# Reading the interface of a minibinder for a TIGR02444 family protein

The surface that the binder covers on this TIGR02444 family protein from Paracoccaceae is mostly helical. It combines small and aromatic side chains near the target's N terminus, a short proline-containing loop, and helices rich in charged residues.

Target sequence: MNGEDALWAAITAAYARPGIAPLCLRLQDQGGIDVMVLLGLCYAARELGAPLSPAEVQALRSRSEPWRAAAVRPARALRIALRAPVAGVGDDQREGFRDRLKAVELAAERVQAGIIAEWLAARGAGAADPLPGLRSFLGGTPVTEGEIGQLLDAFGPDQGASR

Starting binder, a helical protein of 76 residues: NQFAREMLKAFKEALEQLKDDPDGKAEVEKYIELLEAMGVTDDESVENNLEGDDMDELRAVIYKGNEQVWAYYHNA

Computed backbone of the complex, before any changes:
Amino acid sequence: MNGEDALWAAITAAYARPGIAPLCLRLQDQGGIDVMVLLGLCYAARELGAPLSPAEVQALRSRSEPWRAAAVRPARALRIALRAPVAGVGDDQREGFRDRLKAVELAAERVQAGIIAEWLAARGAGAADPLPGLRSFLGGTPVTEGEIGQLLDAFGPDQGASR
Amino acid sequence: NQFAREMLKAFKEALEQLKDDPDGKAEVEKYIELLEAMGVTDDESVENNLEGDDMDELRAVIYKGNEQVWAYYHNA
């Protein structure tokens, strides 16, 4: 499995584990947190053994943000906007189009995962401690140390899909 | 396999969040059914008896199921 596939598999598996999706969605709603990057930070710490420092978090955000702004956010915004009826367009036609947008959004998110994986593969030496980078990324968003630990524990050597 | 049990539980929990999305529900149900057909159970009193050659197929099912949970739950 190449590095992009490994990162994508780990992130989606962690997201599916009990309690992780609600926590991630809350952080997104309360702090605008980019969940793909958040889980990528946890992946680097737990699966790669190479946490990101605050400076590296800033660098990864800067590398990932142009694609996120160009594709991920606009696709999501259009999908959400089309939940409402559009004059002159039947509900079946609108929902069929929204279904295609969900596939486009997923593909855009997969490209973002590839950007993160490529950055992780090309970086220099990592930090020793995952917490400074994670705290920096989360900023003032309400989150407990226990919840940060929960996110980290969703990754690691006990992941059956990786073994 | 404890990871496979955990993922089966997660997929079943995702169905409750997808009750108003029949396409997403059907897609996640597909992967629940595949895992159960391979012998995975969420009954913690029962051991899963999966062997090495079945593990590649199990990983593929879990991988696809996790993608569908992301697609339909995160991007609902």

Every structure here, and every gain, loss or tie, is computed rather than measured. Each step makes substitutions in the incumbent, the best binder so far, and is judged against it.

## A10G

What happens when the binder's first helix loses a methyl group through A10G? The design ranks far higher and becomes the incumbent. Alanine and glycine alike only graze target A16, R17 and P18, but binder E13 gains a hydrogen bond to the backbone of target G19, and binder W70 meets target W8. Although glycine usually destabilizes helices, it may let this one settle closer to the target loop.

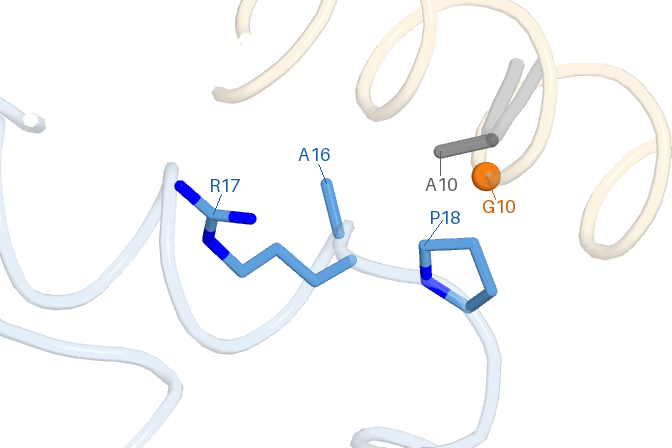
A10G beside target A16, R17 and P18, with the old side chain gray, the new one orange and target residues blue. Each close-up shows one of several predicted models, with close polar atoms joined by dashes; the description keeps to bonds found in a majority of the models.

## G10W, Y73V and A76E

How do G10W, Y73V and A76E fare together? They are predicted to impair binding severely and are dropped. Tryptophan lies against target R17 and P18, while binder E6 and M7 lose their contacts with that arginine. Valine touches target Y15 instead of A21 and L25, and the binder's last residue keeps its backbone hydrogen bond to target R83 but not R79. The blame cannot be assigned to any one substitution.

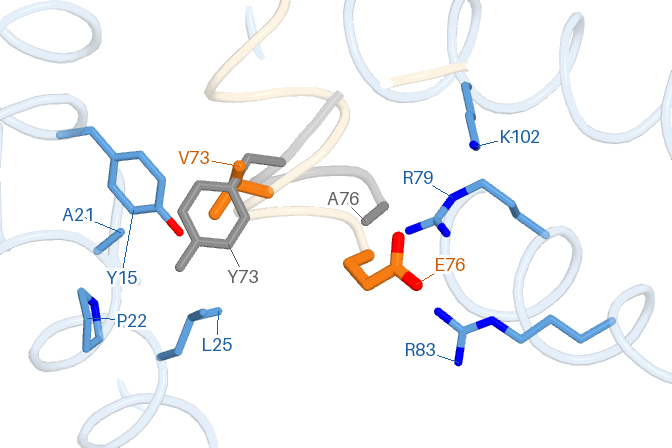
Y73V and A76E with target Y15, A21, L25, R79 and R83.

## Q2Y

Does an aromatic ring near the binder's N terminus, Q2Y, make a difference? The ranking is about the same, and the incumbent stays. Glutamine rests against target R163, whereas tyrosine finds no lasting partner, suggesting that this contact is worth little.

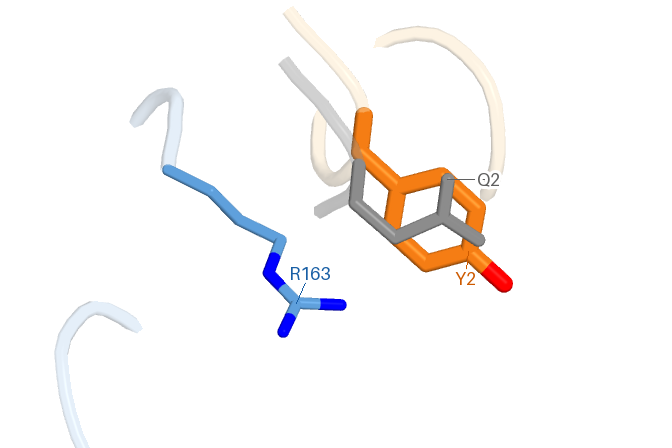
Q2Y with target R163.

## Q2R, E13Q and S45D

What comes of rearranging charges with Q2R, E13Q and S45D? Predicted binding hardly changes, so none is kept. Neither the arginine nor loop position 45 engages the target steadily. Glutamine preserves the contact with target P18 and the hydrogen bond to the G19 backbone, neither of which requires a charge.

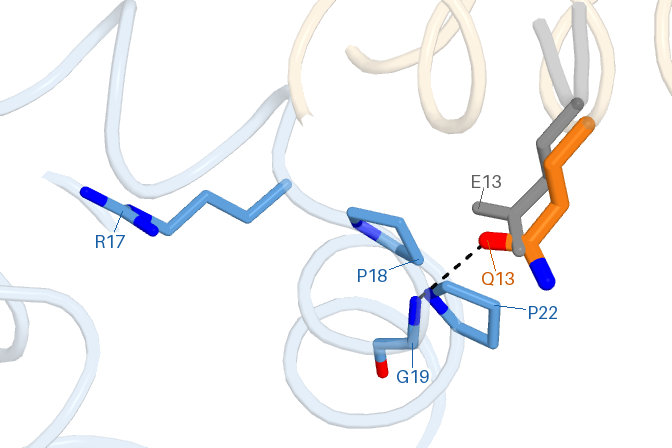
E13Q beside target P18 and G19.

## A71L

What does a larger hydrophobic side chain, A71L, do in the third helix? It is predicted to improve binding and is carried forward. Alanine reaches only target L106, while leucine spans L106 and K102, plausibly burying more nonpolar surface against the lysine's hydrocarbon stem. Binder W70 also trades target V35 for L106, and the backbone of binder A76 gains a hydrogen bond to target R98.

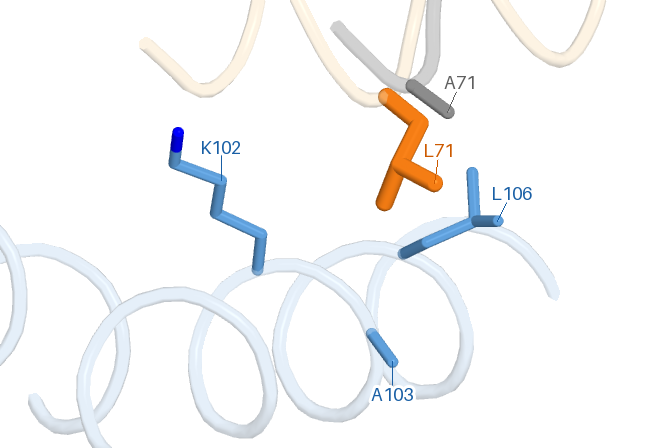
A71L with target K102, A103 and L106.

## N75L

And another leucine a turn along, N75L? This step ranks level with the incumbent and is set aside. Asparagine's hydrogen bonds, to target E109 and through its backbone to R79, give way to packing against target R79, E105 and L106. Binder W70 and L71 both lose target L106, so gains and losses may cancel.

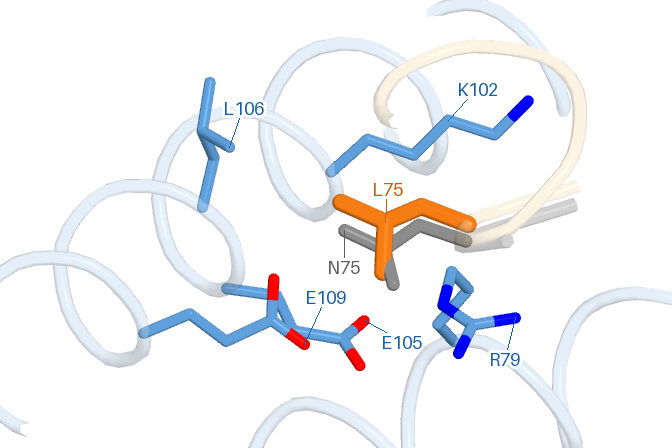
N75L among target R79, E105, L106 and E109.

## R59V, N66V and N75E

How does the third helix take R59V, N66V and N75E? The design ranks far lower, leaving the incumbent in place. Position 59 has no steady partner either way, and valine at 66 adds target A16 to T12 and A13. Glutamate at 75 loses the hydrogen bonds to target R79 and E109, and binder H74 loses its bond to target Y15. Repulsion from target E105 and E109 is a plausible cause, though N75E is not tested alone.

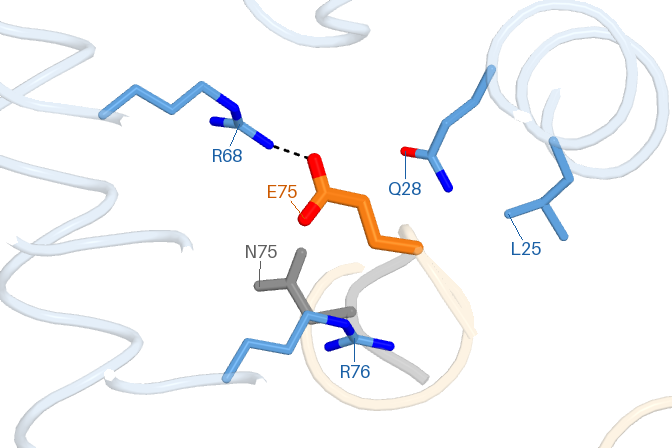
N75E with target L25, Q28, R68 and R76, the old binder laid onto the new pose.

## D23K, D53V and N66A

What follows from D23K, D53V and N66A? The trio ranks higher, and all three enter the incumbent. Lysine replaces an aspartate close to target D99, presumably easing repulsion, although it makes little contact itself. Position 53 remains off the interface. Alanine at 66 keeps target T12 and gives up A13, which binder Y63 now touches. The credit belongs to the set.

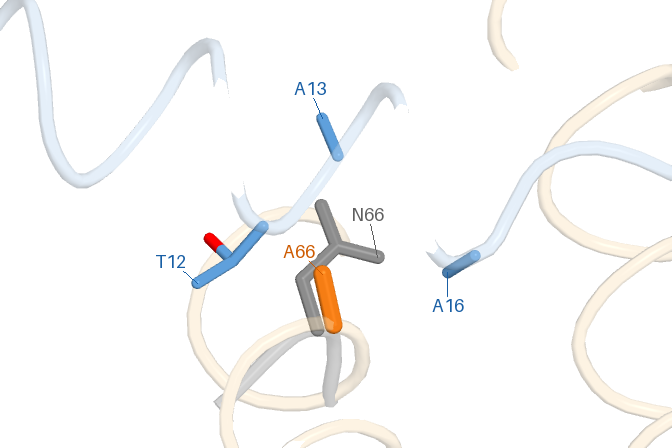
N66A facing target T12, A13 and A16.

## H74T

Can threonine stand in for histidine in H74T? The substitution is predicted to impair binding, so histidine stays. Both residues touch and hydrogen-bond to target Y15, but the shorter threonine misses target V35, and binder N75 loses its bond to target E109. The ring's reach seems to matter.

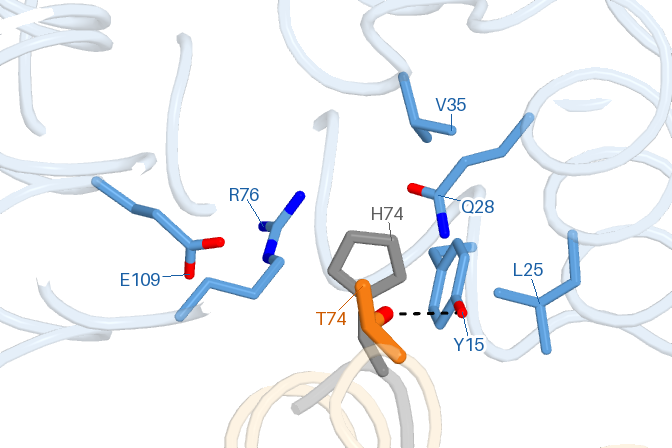
H74T with target Y15, V35 and E109.

## D21Q

What if D21Q removes a charge from a binder loop? The predicted effect is neutral, and aspartate is retained. Its salt bridge with target K102 becomes a hydrogen bond, which apparently serves about as well.

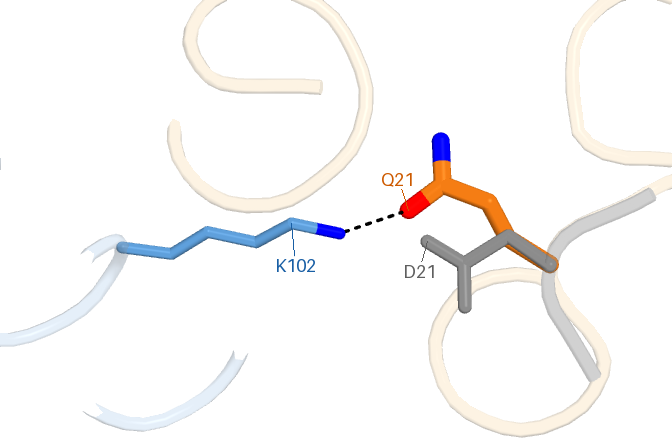
D21Q beside target K102.

## G10S

How does a small polar side chain fare in G10S? It ranks far below the incumbent and is discarded. Serine, like glycine, only brushes target A16, R17 and P18. Binder E6 gains a salt bridge with target R17, but binder E13 loses the bond to target G19 that arrived with glycine. Even a small side chain may hold the helix away from the loop.

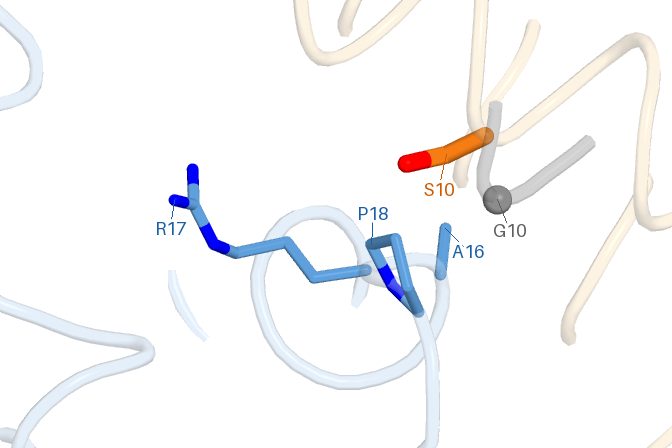
G10S beside target A16, R17 and P18.

## K23E, Y73Q and A76E

Where do K23E, Y73Q and A76E leave the design? It ranks lower, and the incumbent stands. Glutamate at 23 forms salt bridges with target R98 and K102 but sits near the acidic E95 and D99, while binder D21 loses its own bridge. Glutamine exchanges target A21 and L25 for Y15, and the terminal residue loses its backbone bonds to target R79, R83 and R98. Any of these could contribute.

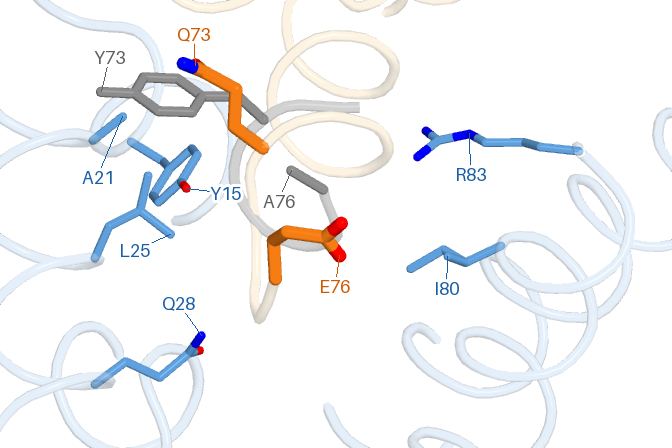
Y73Q and A76E with target Y15, A21, L25 and R83, the old binder laid onto the new pose.

## Y73M

Does swapping a ring for a flexible chain, Y73M, matter? Predicted binding is essentially unchanged, and tyrosine remains. Methionine loses target L25 but keeps A21, which valine and glutamine both miss. A long hydrophobic side chain may be sufficient here.

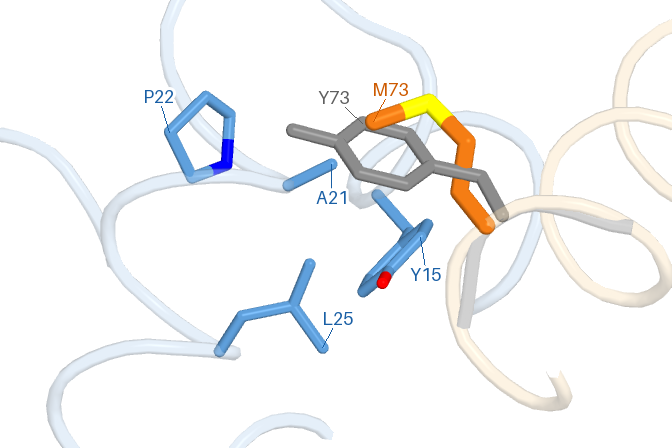
Y73M near target A21 and L25.

## L71Q

What happens when L71Q puts an amide in place of leucine? The two rank about equally, so leucine is kept. Glutamine still lies along target K102 and L106 and adds A103. Read alongside A71L, this suggests that reach counts for more than strict hydrophobicity.

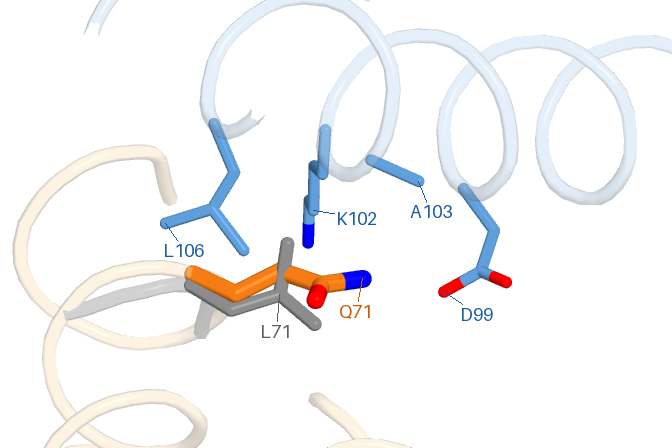
L71Q with target K102, A103 and L106.

## E6I

How does the first helix respond to E6I? The ranking holds steady, and the incumbent with it. Glutamate only skims target R17 and P18 in this design, while isoleucine leans against the arginine with no evident benefit.

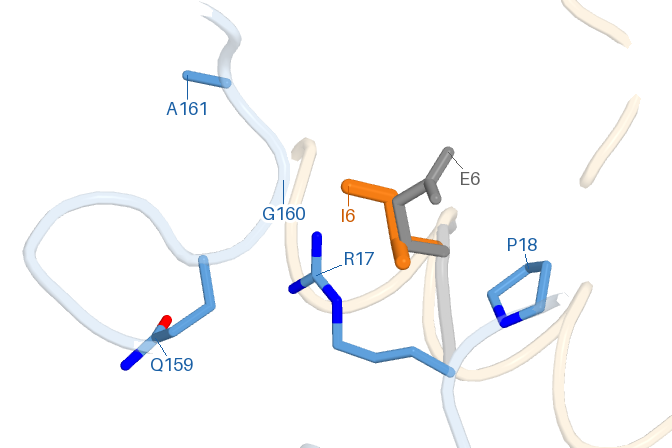
E6I near target R17 and P18.

## G10Y

What does an aromatic ring do in place of glycine, as in G10Y? It is predicted to impair binding sharply, and glycine stays. Where glycine hardly meets target A16, R17 and P18, tyrosine presses against all three and hydrogen-bonds to R17. However, binder F11 loses target A16, and binder E13 loses both target P18 and its bond to the G19 backbone. The ring probably crowds the helix against the loop, at a cost that its new contacts do not repay.

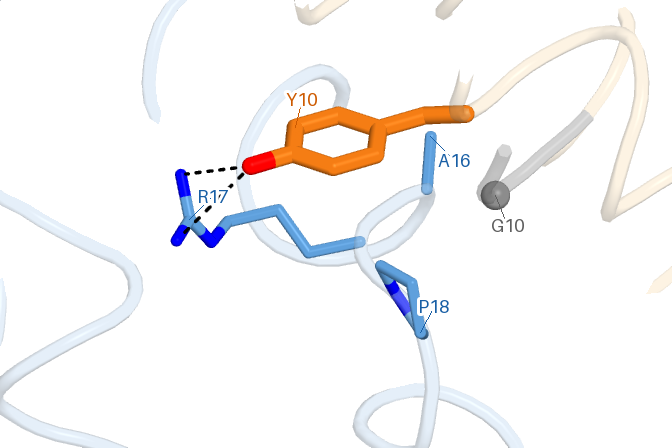
G10Y beside target A16, R17 and P18.

## F3Q

What is the effect of trading phenylalanine for glutamine, F3Q? The step is a tie and is not adopted. Packing against target R17 and D158 largely disappears, along with a backbone hydrogen bond to D158, while binder M7 picks up target A16. These contacts of the phenylalanine appear dispensable.

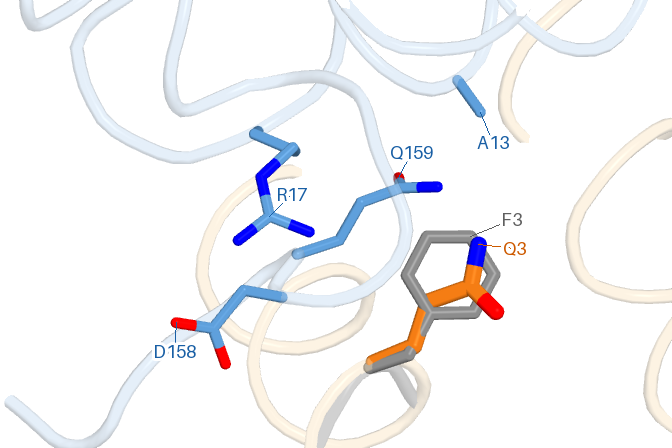
F3Q with target R17 and D158.

## A66S

Does adding a hydroxyl through A66S shift the balance? It is predicted neither to improve nor to impair binding appreciably, so alanine stays. Serine touches target A13 as well as T12, and either small residue seems to fit.

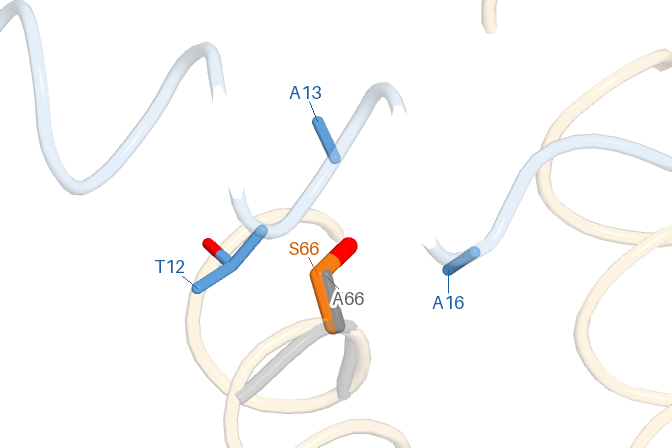
A66S facing target T12, A13 and A16.

## V61L

What does one more carbon, V61L, bring? The variant ranks alongside the incumbent without replacing it. Neither side chain has a lasting contact with the target, which is consistent with that result.

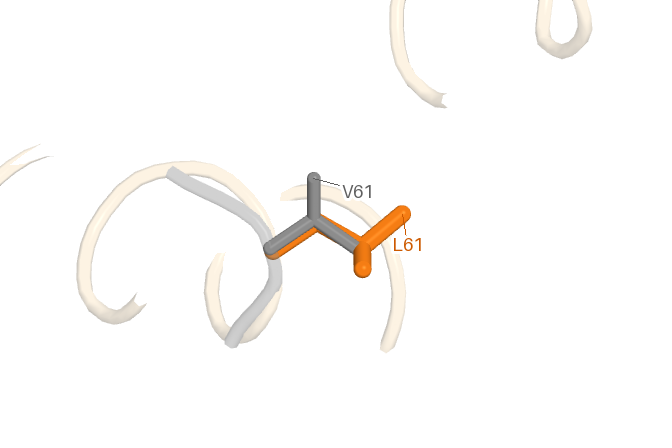
V61L, with no target residue close enough to be drawn.

## What the target wants from a binder

The best design overall comes from the eighth step. It carries A10G, D23K, D53V, N66A and A71L, ranks far above the start, and has a confidently predicted interface.

Final sequence: NQFAREMLKGFKEALEQLKDDPKGKAEVEKYIELLEAMGVTDDESVENNLEGVDMDELRAVIYKGAEQVWLYYHNA

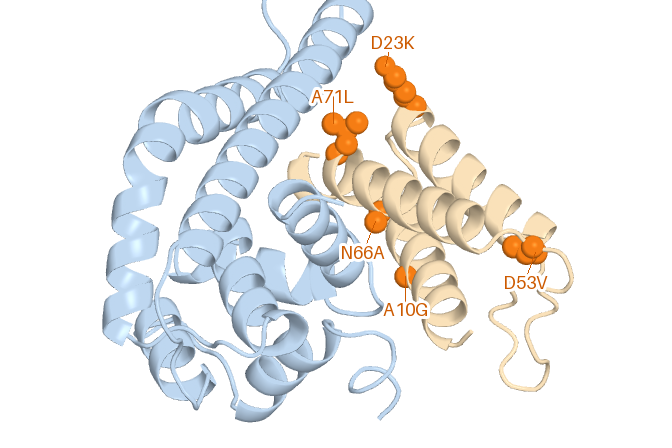
The final complex, with the target pale blue, the binder pale orange and side chains that differ from the start as orange spheres.

Above all, the predictions favor glycine at binder position 10, opposite target A16 to P18. Alanine, serine and tyrosine all rank far lower, as does the combination containing tryptophan. Nearby, glutamate or glutamine at 13 can bond to the target's G19 backbone.

The third helix carries most of the modelled interface. Binder W70, never substituted, nestles among target residues including T12, Y15, M36 and L106 and hydrogen-bonds to E109. Around it, the predictions favor a long side chain such as leucine or glutamine at 71 and histidine over threonine at 74. They accept alanine or serine at 66, tyrosine or methionine at 73, and asparagine or leucine at 75. The substitutions tried at binder positions 2, 3, 6, 21, 45 and 61 matter little.

On the weaker evidence of combined substitutions, the predictions also favor avoiding valine or glutamine at 73 and keeping acidic side chains away from 23, 75 and 76.